# Substitutions in a minibinder against mannose-6-phosphate isomerase

The target was a bacterial mannose-6-phosphate isomerase.

Target sequence: MNTPENVRPWGRYDVLEEMPTHQVKRITVSPGGRLSYQRHKRREEFWVIISGQARLTLDDVESDHGPGEVLIVPFEAKHRVACIGDETLVFIEVQRGDYFGEDDIERFSDDYGREGTTTPHGE

Starting binder sequence: MEYYLERMENLLKELIELKKQGASAEEALKVYNRFEEVYAEALRLGEEGKVVIDREAESELRALAQLAKNVLRRILAAQ

All structures and binding outcomes described here were computed predictions, not measurements.

## Step 1: E56R

The net result of E56R was improved predicted binding, and the variant became the incumbent, the best design so far. Glu56, on helix 3 of the binder, had placed a negative charge near the target's Glu76. Arg56 instead packed against that glutamate. The gain probably came from replacing a repulsive pairing with a long, positive side chain suited to an acidic neighbor.

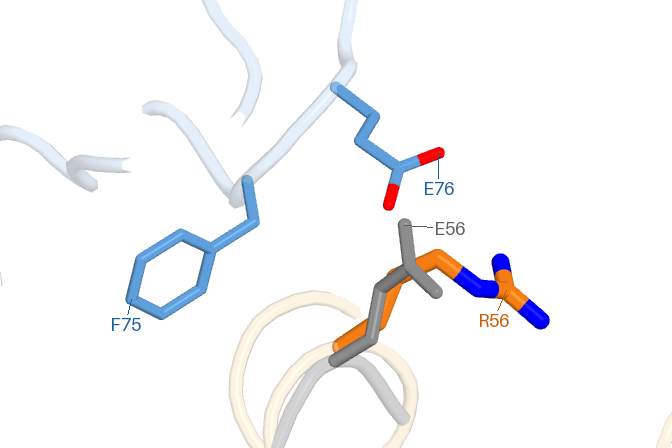
E56R is shown with the old side chain in gray, the new one in orange, and target Phe75 and Glu76 in blue. Each close-up shows one of several predicted models, with close polar atoms joined by dashes; the text follows the consensus of the predictions, so the two can differ.

## Step 2: Q66D

The computed verdict on Q66D was strongly detrimental, and the incumbent was retained. Gln66, on binder helix 3, had rested against Val70 and Ile72 in a target strand. The variant could not be placed reliably on the target, so its contacts were unknown. Aspartate is shorter than glutamine and charged, which plausibly made it a poor cover for these hydrophobic residues.

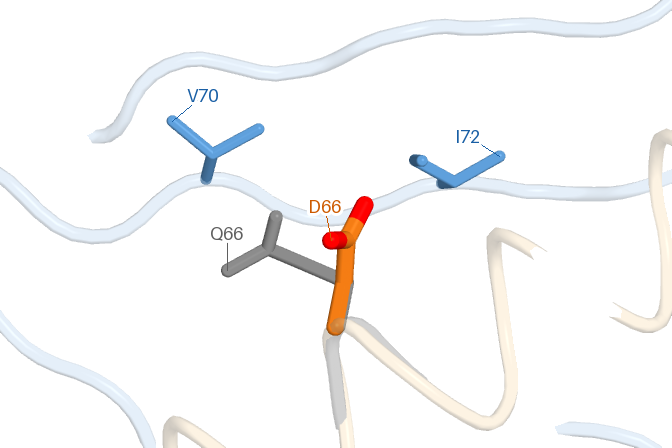
The Q66D variant is laid onto the earlier design's pose, beside target Val70 and Ile72.

## Step 3: S59M

With S59M, the binder was predicted to be far looser than the incumbent, and the substitution was dropped. Ser59, on binder helix 3, had fitted against target Pro74 and Phe75 while hydrogen bonding to Glu44 and the Phe75 backbone. No dependable binding arrangement emerged with methionine. Its longer side chain lacks a hydroxyl and may not have fitted the space that serine occupied.

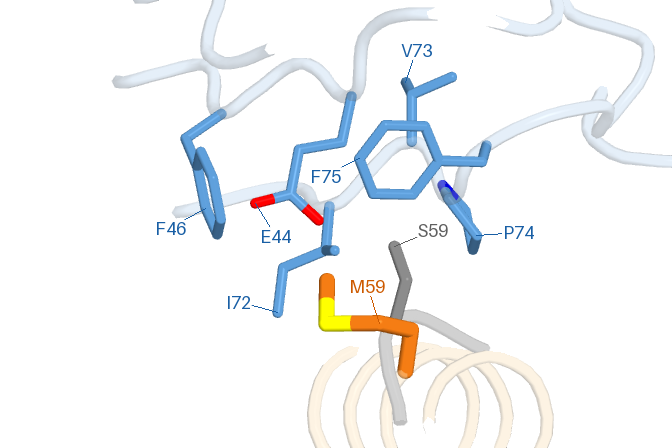
S59M is shown among target Glu44, Phe46, Ile72, Val73, Pro74 and Phe75.

## Step 4: E9K

When it came to E9K, modelled binding became much better, and the substitution joined E56R in the incumbent. Glu9, on binder helix 1, had only grazed target Val61, and Lys9 made no persistent contact, so direct contacts did not explain the gain. An electrostatic cause was plausible: Glu9 had lain near target Asp59 in the starting design, and a positive charge should suit that acidic loop better.

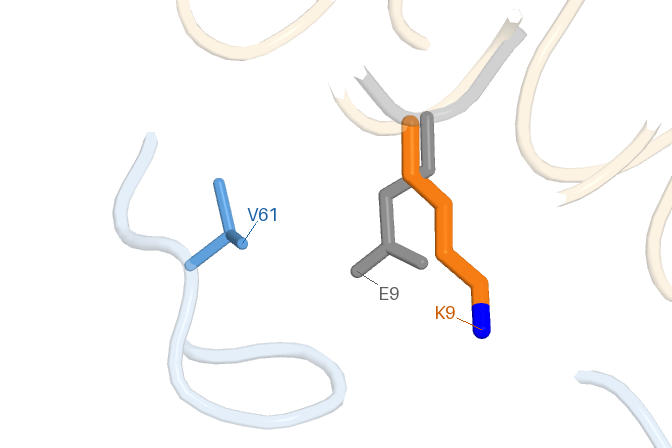
E9K is shown beside target Val61.

## Step 5: S59E

The call on S59E was far worse predicted binding, leaving the incumbent unchanged. The binder's Ser59 had hydrogen bonded to target Glu44 and the Phe75 backbone, whereas the glutamate variant had no well-defined position on the target. Added bulk was a likely cause, perhaps aggravated by bringing a second carboxylate toward Glu44.

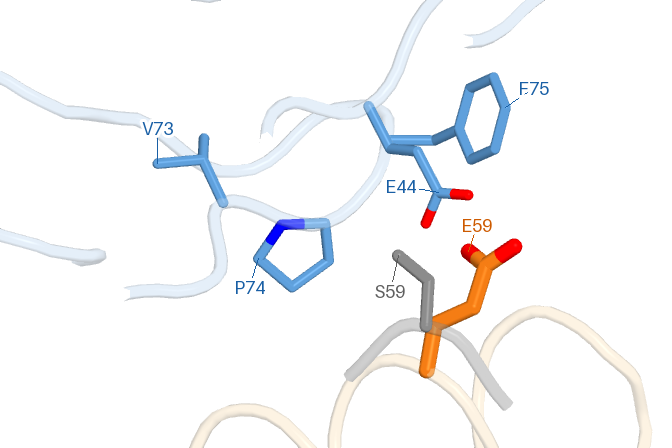
S59E is shown with target Glu44, Val73, Pro74 and Phe75.

## Step 6: S59I

S59I resulted in much poorer predicted binding and was not kept. The binder's Ile59 packed against target Glu44 and Pro74 but made neither of serine's hydrogen bonds. Nearby, the salt bridge to target Glu44 passed from binder Arg62 to Arg55, which also approached the like-charged target Arg96. Binder Gln66 lost its contact with target Ile72, although binder Asn70 gained a hydrogen bond to target His65. The branched side chain appeared to disturb the seating of helix 3.

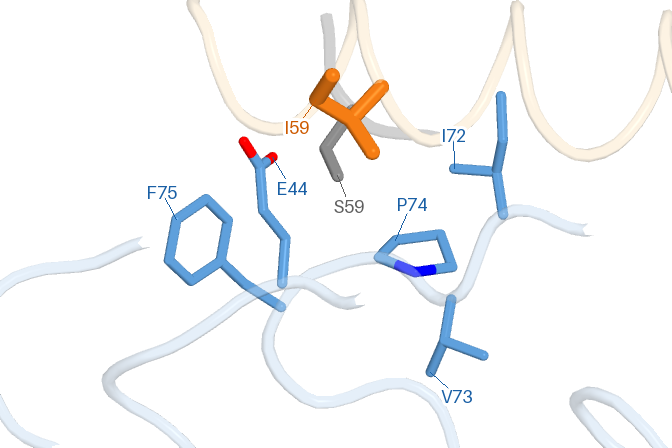
S59I is shown among target Glu44, Ile72, Val73, Pro74 and Phe75.

## Step 7: E60Y

The predicted verdict on E60Y was highly beneficial, and it was carried forward with E9K and E56R. Glu60, on binder helix 3, had touched target Pro74 while lying near the like-charged Asp59. Tyr60 hydrogen bonded to that aspartate and packed against it, Pro74 and Ala77. Elsewhere, binder Leu12 reached target Val61 and binder Leu67 reached target Leu56, while hydrogen bonds from binder Ser59 to target Glu44 and from binder Arg74 to the target's Asp64 backbone were lost. Exchanging a repelled charge for a neutral side chain able to pack probably accounted for the improvement.

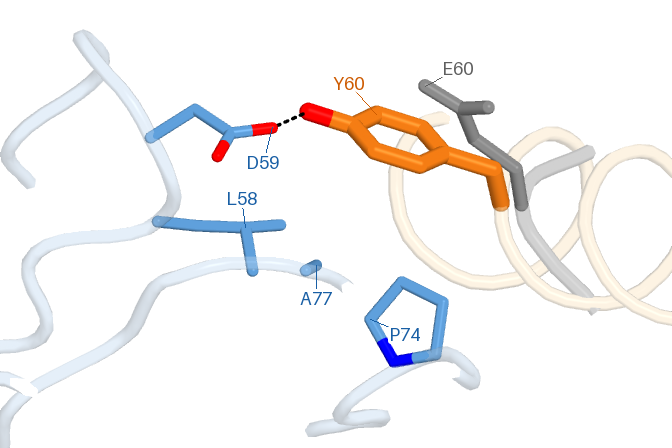
E60Y is shown with target Leu58, Asp59, Pro74 and Ala77.

## Step 8: I16N

The I16N variant was expected to bind more loosely than the incumbent and was set aside. Ile16, on binder helix 1, had lightly brushed target Val61, Glu62 and Ser63. Asn16 formed a hydrogen bond to the Glu62 backbone, and salt bridges appeared from binder Lys9 and Arg56 to target Asp59 and Glu76, respectively. These added contacts did not explain the decline. Asparagine's weaker helix preference, or the cost of removing water from its amide, may have contributed.

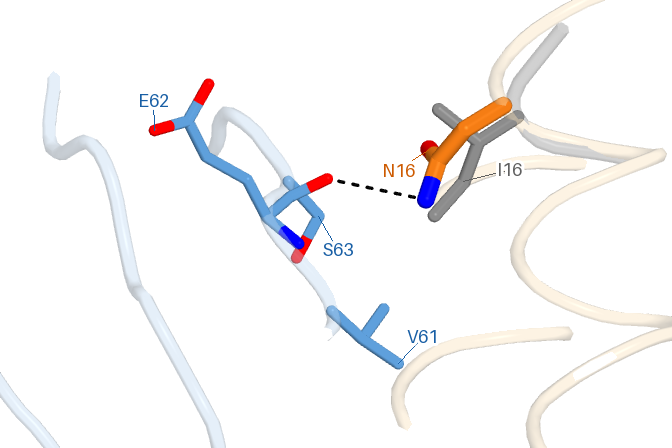
I16N is shown alongside target Val61, Glu62 and Ser63.

## Step 9: A63K

In the case of A63K, computed binding became far worse, so the incumbent stood. Ala63, on binder helix 3, had set its methyl group against target Ile72 and Pro74. The lysine variant yielded no trustworthy complex. A long side chain with a charged tip was presumably hard to accommodate on this close, hydrophobic patch, despite the many acidic residues around the site.

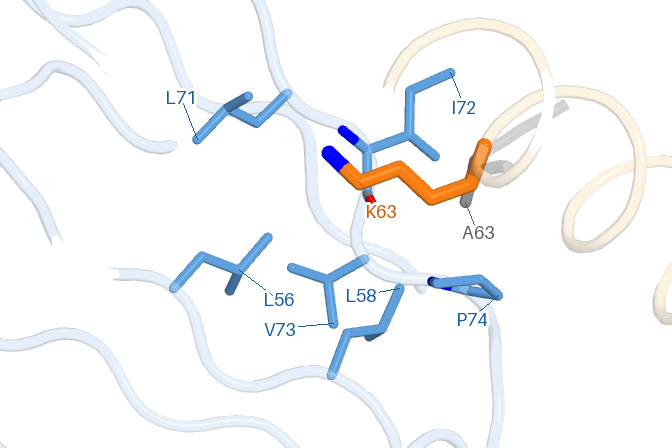
A63K is shown among target Leu56, Leu58, Leu71, Ile72, Val73 and Pro74.

## Step 10: R56F

For R56F, the call was worse predicted binding, and arginine was retained. The binder's Arg56 had packed against target Glu76. Phe56 kept that contact and added one with target Phe75, while binder Ser59 regained its hydrogen bond to target Glu44. The contacts alone gave no reason for the loss. Together with step 1, the result suggested that a positive charge near Glu76 mattered more than extra packing.

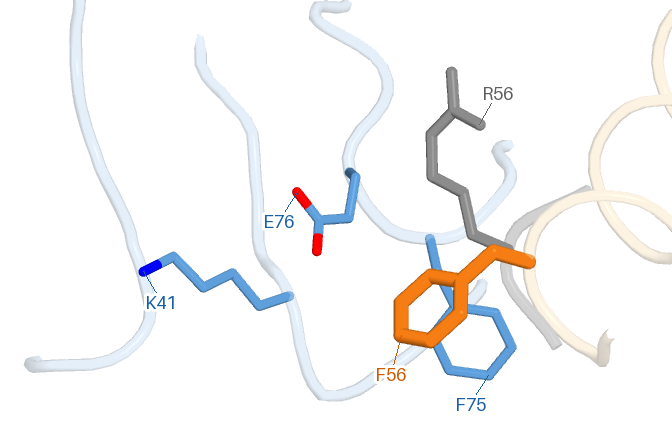
R56F is shown with target Lys41, Phe75 and Glu76.

## Step 11: R74N

On balance, R74N left predicted binding essentially unaffected, and the incumbent was not replaced. Arg74, on binder helix 3, had lain against target His65 and formed a salt bridge with Glu69. Asn74 hydrogen bonded to the same glutamate, and binder Ile16 gained packing against target Ser63. Either the new contacts compensated, or those of the arginine had contributed little.

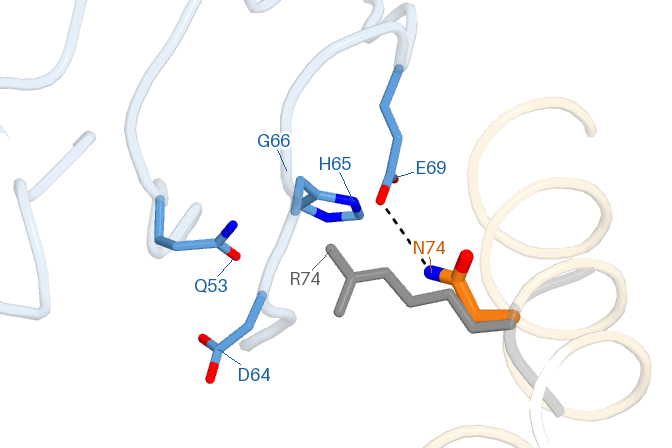
R74N is shown near target Gln53, Asp64, His65, Gly66 and Glu69.

## Step 12: R74S

R74S was judged largely inconsequential for modelled binding and was not adopted. The binder's Ser74 lost arginine's contacts with target His65 and Glu69 and formed no lasting replacement. This supported the inference that the position added little to the interface. A salt bridge can be worth little when water solvates the separated charges about as well.

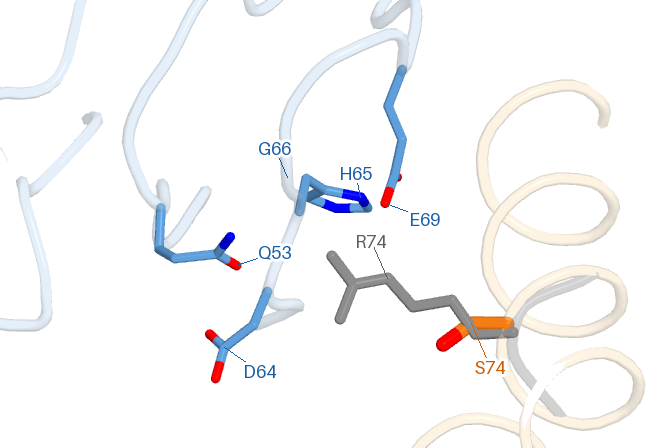
R74S is shown near target Gln53, Asp64, His65, Gly66 and Glu69.

## Step 13: A63W

A63W was predicted to give a looser binder than the incumbent, so alanine stayed. The binder's Trp63 retained alanine's contacts with target Ile72 and Pro74 and extended to Leu58 and Val61. Binder Leu67 also reached target Ser63, but binder Leu12, Tyr60 and Gln66 lost their packing against target Val61, Ala77 and Val70, respectively. The large ring seemed to gain contacts at its neighbors' expense. Its hydrophobic character may explain why the penalty was smaller than for lysine.

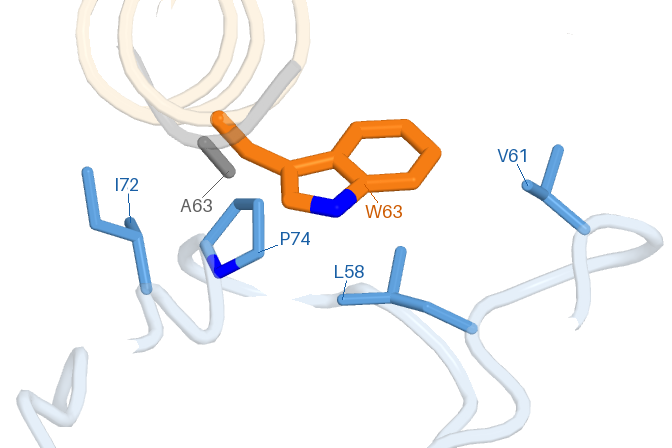
A63W is shown with target Leu58, Val61, Ile72 and Pro74.

## Step 14: S59Y

As for S59Y, predicted binding fell sharply, and the variant was discarded. In the incumbent, Ser59 packed against target Pro74 and Phe75 and hydrogen bonded to the Phe75 backbone. Tyr59 touched Glu44 and Phe75 but lost both that bond and the Pro74 contact. Binder Arg55 and Arg74 also lost their packing against target Phe75 and His65, respectively, consistent with a bulky ring displacing helix 3.

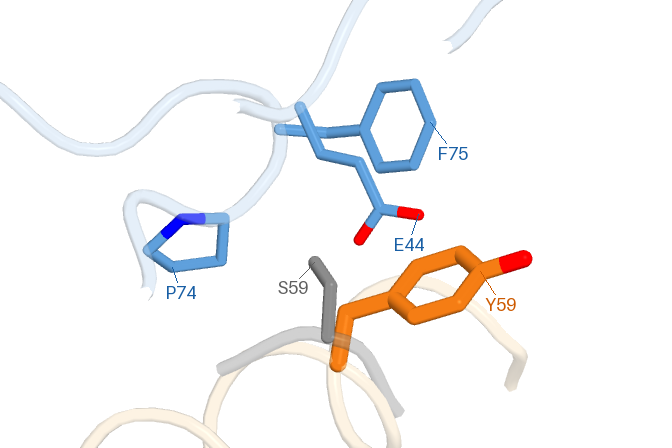
S59Y is shown beside target Glu44, Pro74 and Phe75.

## Step 15: Y60M

The call on Y60M was no appreciable difference in predicted binding, and the incumbent kept tyrosine. The binder's Met60 still packed against target Pro74 but gave up the hydrogen bond to Asp59 and the packing against Asp59 and Ala77. Binder Lys9 now contacted target Asp59 and formed a salt bridge with it, which may have compensated. The gain in step 7 therefore probably owed more to removing glutamate than to tyrosine's particular contacts.

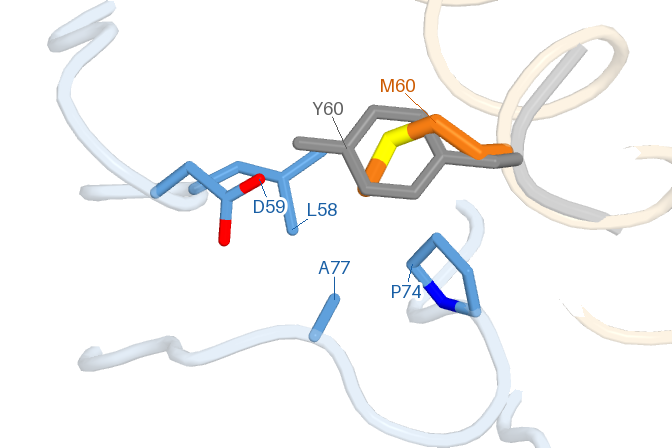
Y60M is shown with target Leu58, Asp59, Pro74 and Ala77.

## Step 16: N70H

The outcome for N70H was poorer computed binding, and it was not carried forward. Asn70, on binder helix 3, had hydrogen bonded to the backbone of target Val70. His70 preserved that bond and added packing against target His65 and Glu69. However, binder Tyr60 no longer packed against target Asp59, nor binder Gln66 against target Val70. Accommodating the larger ring may have compromised the fit elsewhere along the helix.

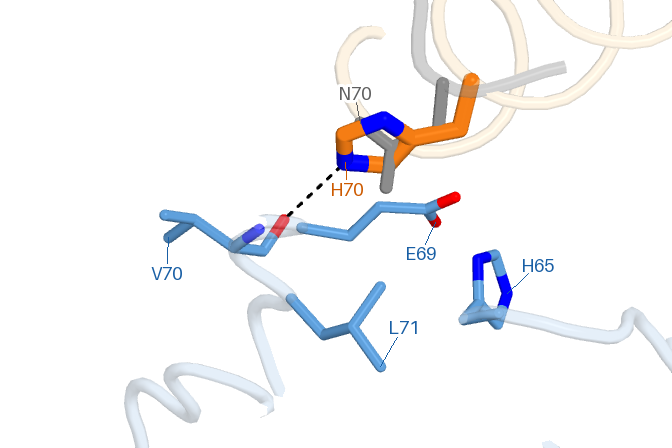
N70H is shown among target His65, Glu69, Val70 and Leu71.

## Step 17: S59Q

The modelled verdict on S59Q was severely detrimental, and the incumbent remained. The binder's Gln59 still touched target Phe75 but lacked serine's hydrogen bond to its backbone and the contact with Pro74. Binder Tyr60 also lost target Ala77. A new salt bridge from binder Arg56 to target Glu76 and a hydrogen bond from binder Asn70 to target His65 did not rescue the variant. Polarity was apparently insufficient in a side chain this long.

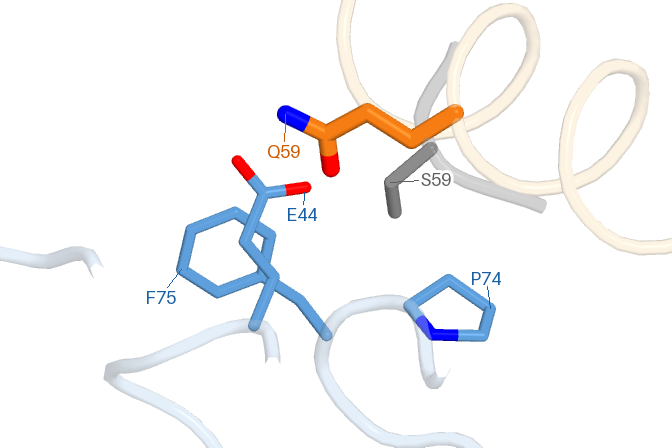
S59Q is shown beside target Glu44, Pro74 and Phe75.

## Step 18: S59N

With S59N, the binder was expected to be much looser than the incumbent, and serine was kept. The binder's Asn59 preserved the contact with target Pro74 and the hydrogen bond to the Phe75 backbone, and added a bond to Glu44. Binder Arg56 gained polar contacts with target Glu76 and the Lys41 backbone. Yet neither Asn59 nor binder Arg55 packed against Phe75 any longer. Even a modest increase in size seemed to spoil the close fit, whatever hydrogen bonds remained.

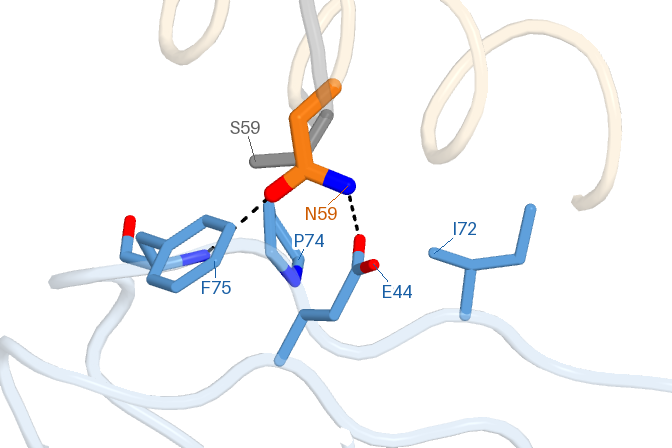
S59N is shown with target Glu44, Ile72, Pro74 and Phe75.

## Final design and the target's preferences

The best design overall was E9K+E56R+E60Y, which was predicted to bind far better than the start and had a confidently modelled interface.

Final binder sequence: MEYYLERMKNLLKELIELKKQGASAEEALKVYNRFEEVYAEALRLGEEGKVVIDRRAESYLRALAQLAKNVLRRILAAQ

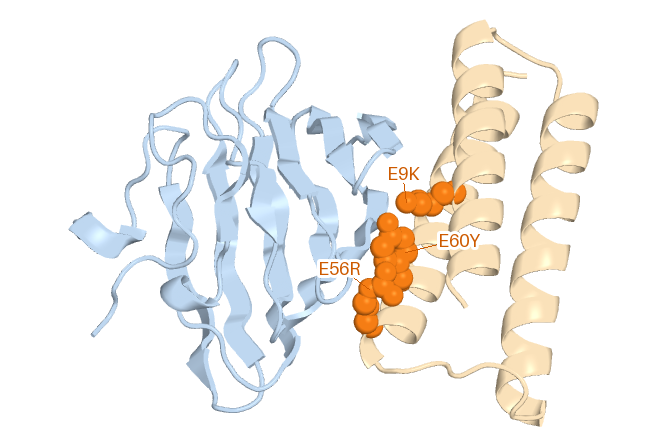
The whole final complex is shown with the target in pale blue, the binder in pale orange, and side chains that differ from the start as orange spheres.

Binder helix 3 carried most of the interface, lying along the target from Glu69 to Ala77. Helix 1 added packing from Lys9, Leu12 and Lys13 against target Val61, and in the final model both lysines formed salt bridges with target Asp60.

At the center, the predictions favored small binder residues: serine at 59 against target Pro74 and Phe75, and alanine at 63 against target Ile72 and Pro74. Farther along, they preferred glutamine to aspartate at 66, over target Val70 and Ile72, and asparagine to histidine at 70, facing the Val70 backbone. Beside the target's acidic loops, they favored positive residues at binder positions 9 and 56 and a neutral packing residue, tyrosine or methionine, at 60. Isoleucine fared better than asparagine at 16, while 74 accepted arginine, asparagine or serine about equally.

The predictions disfavored acidic residues at binder positions 9, 56, 60 and 66, every larger residue tried at 59, and bulky replacements at 63, especially lysine. Overall, they favored a close central fit and compatible surrounding charges over the mere addition of contacts.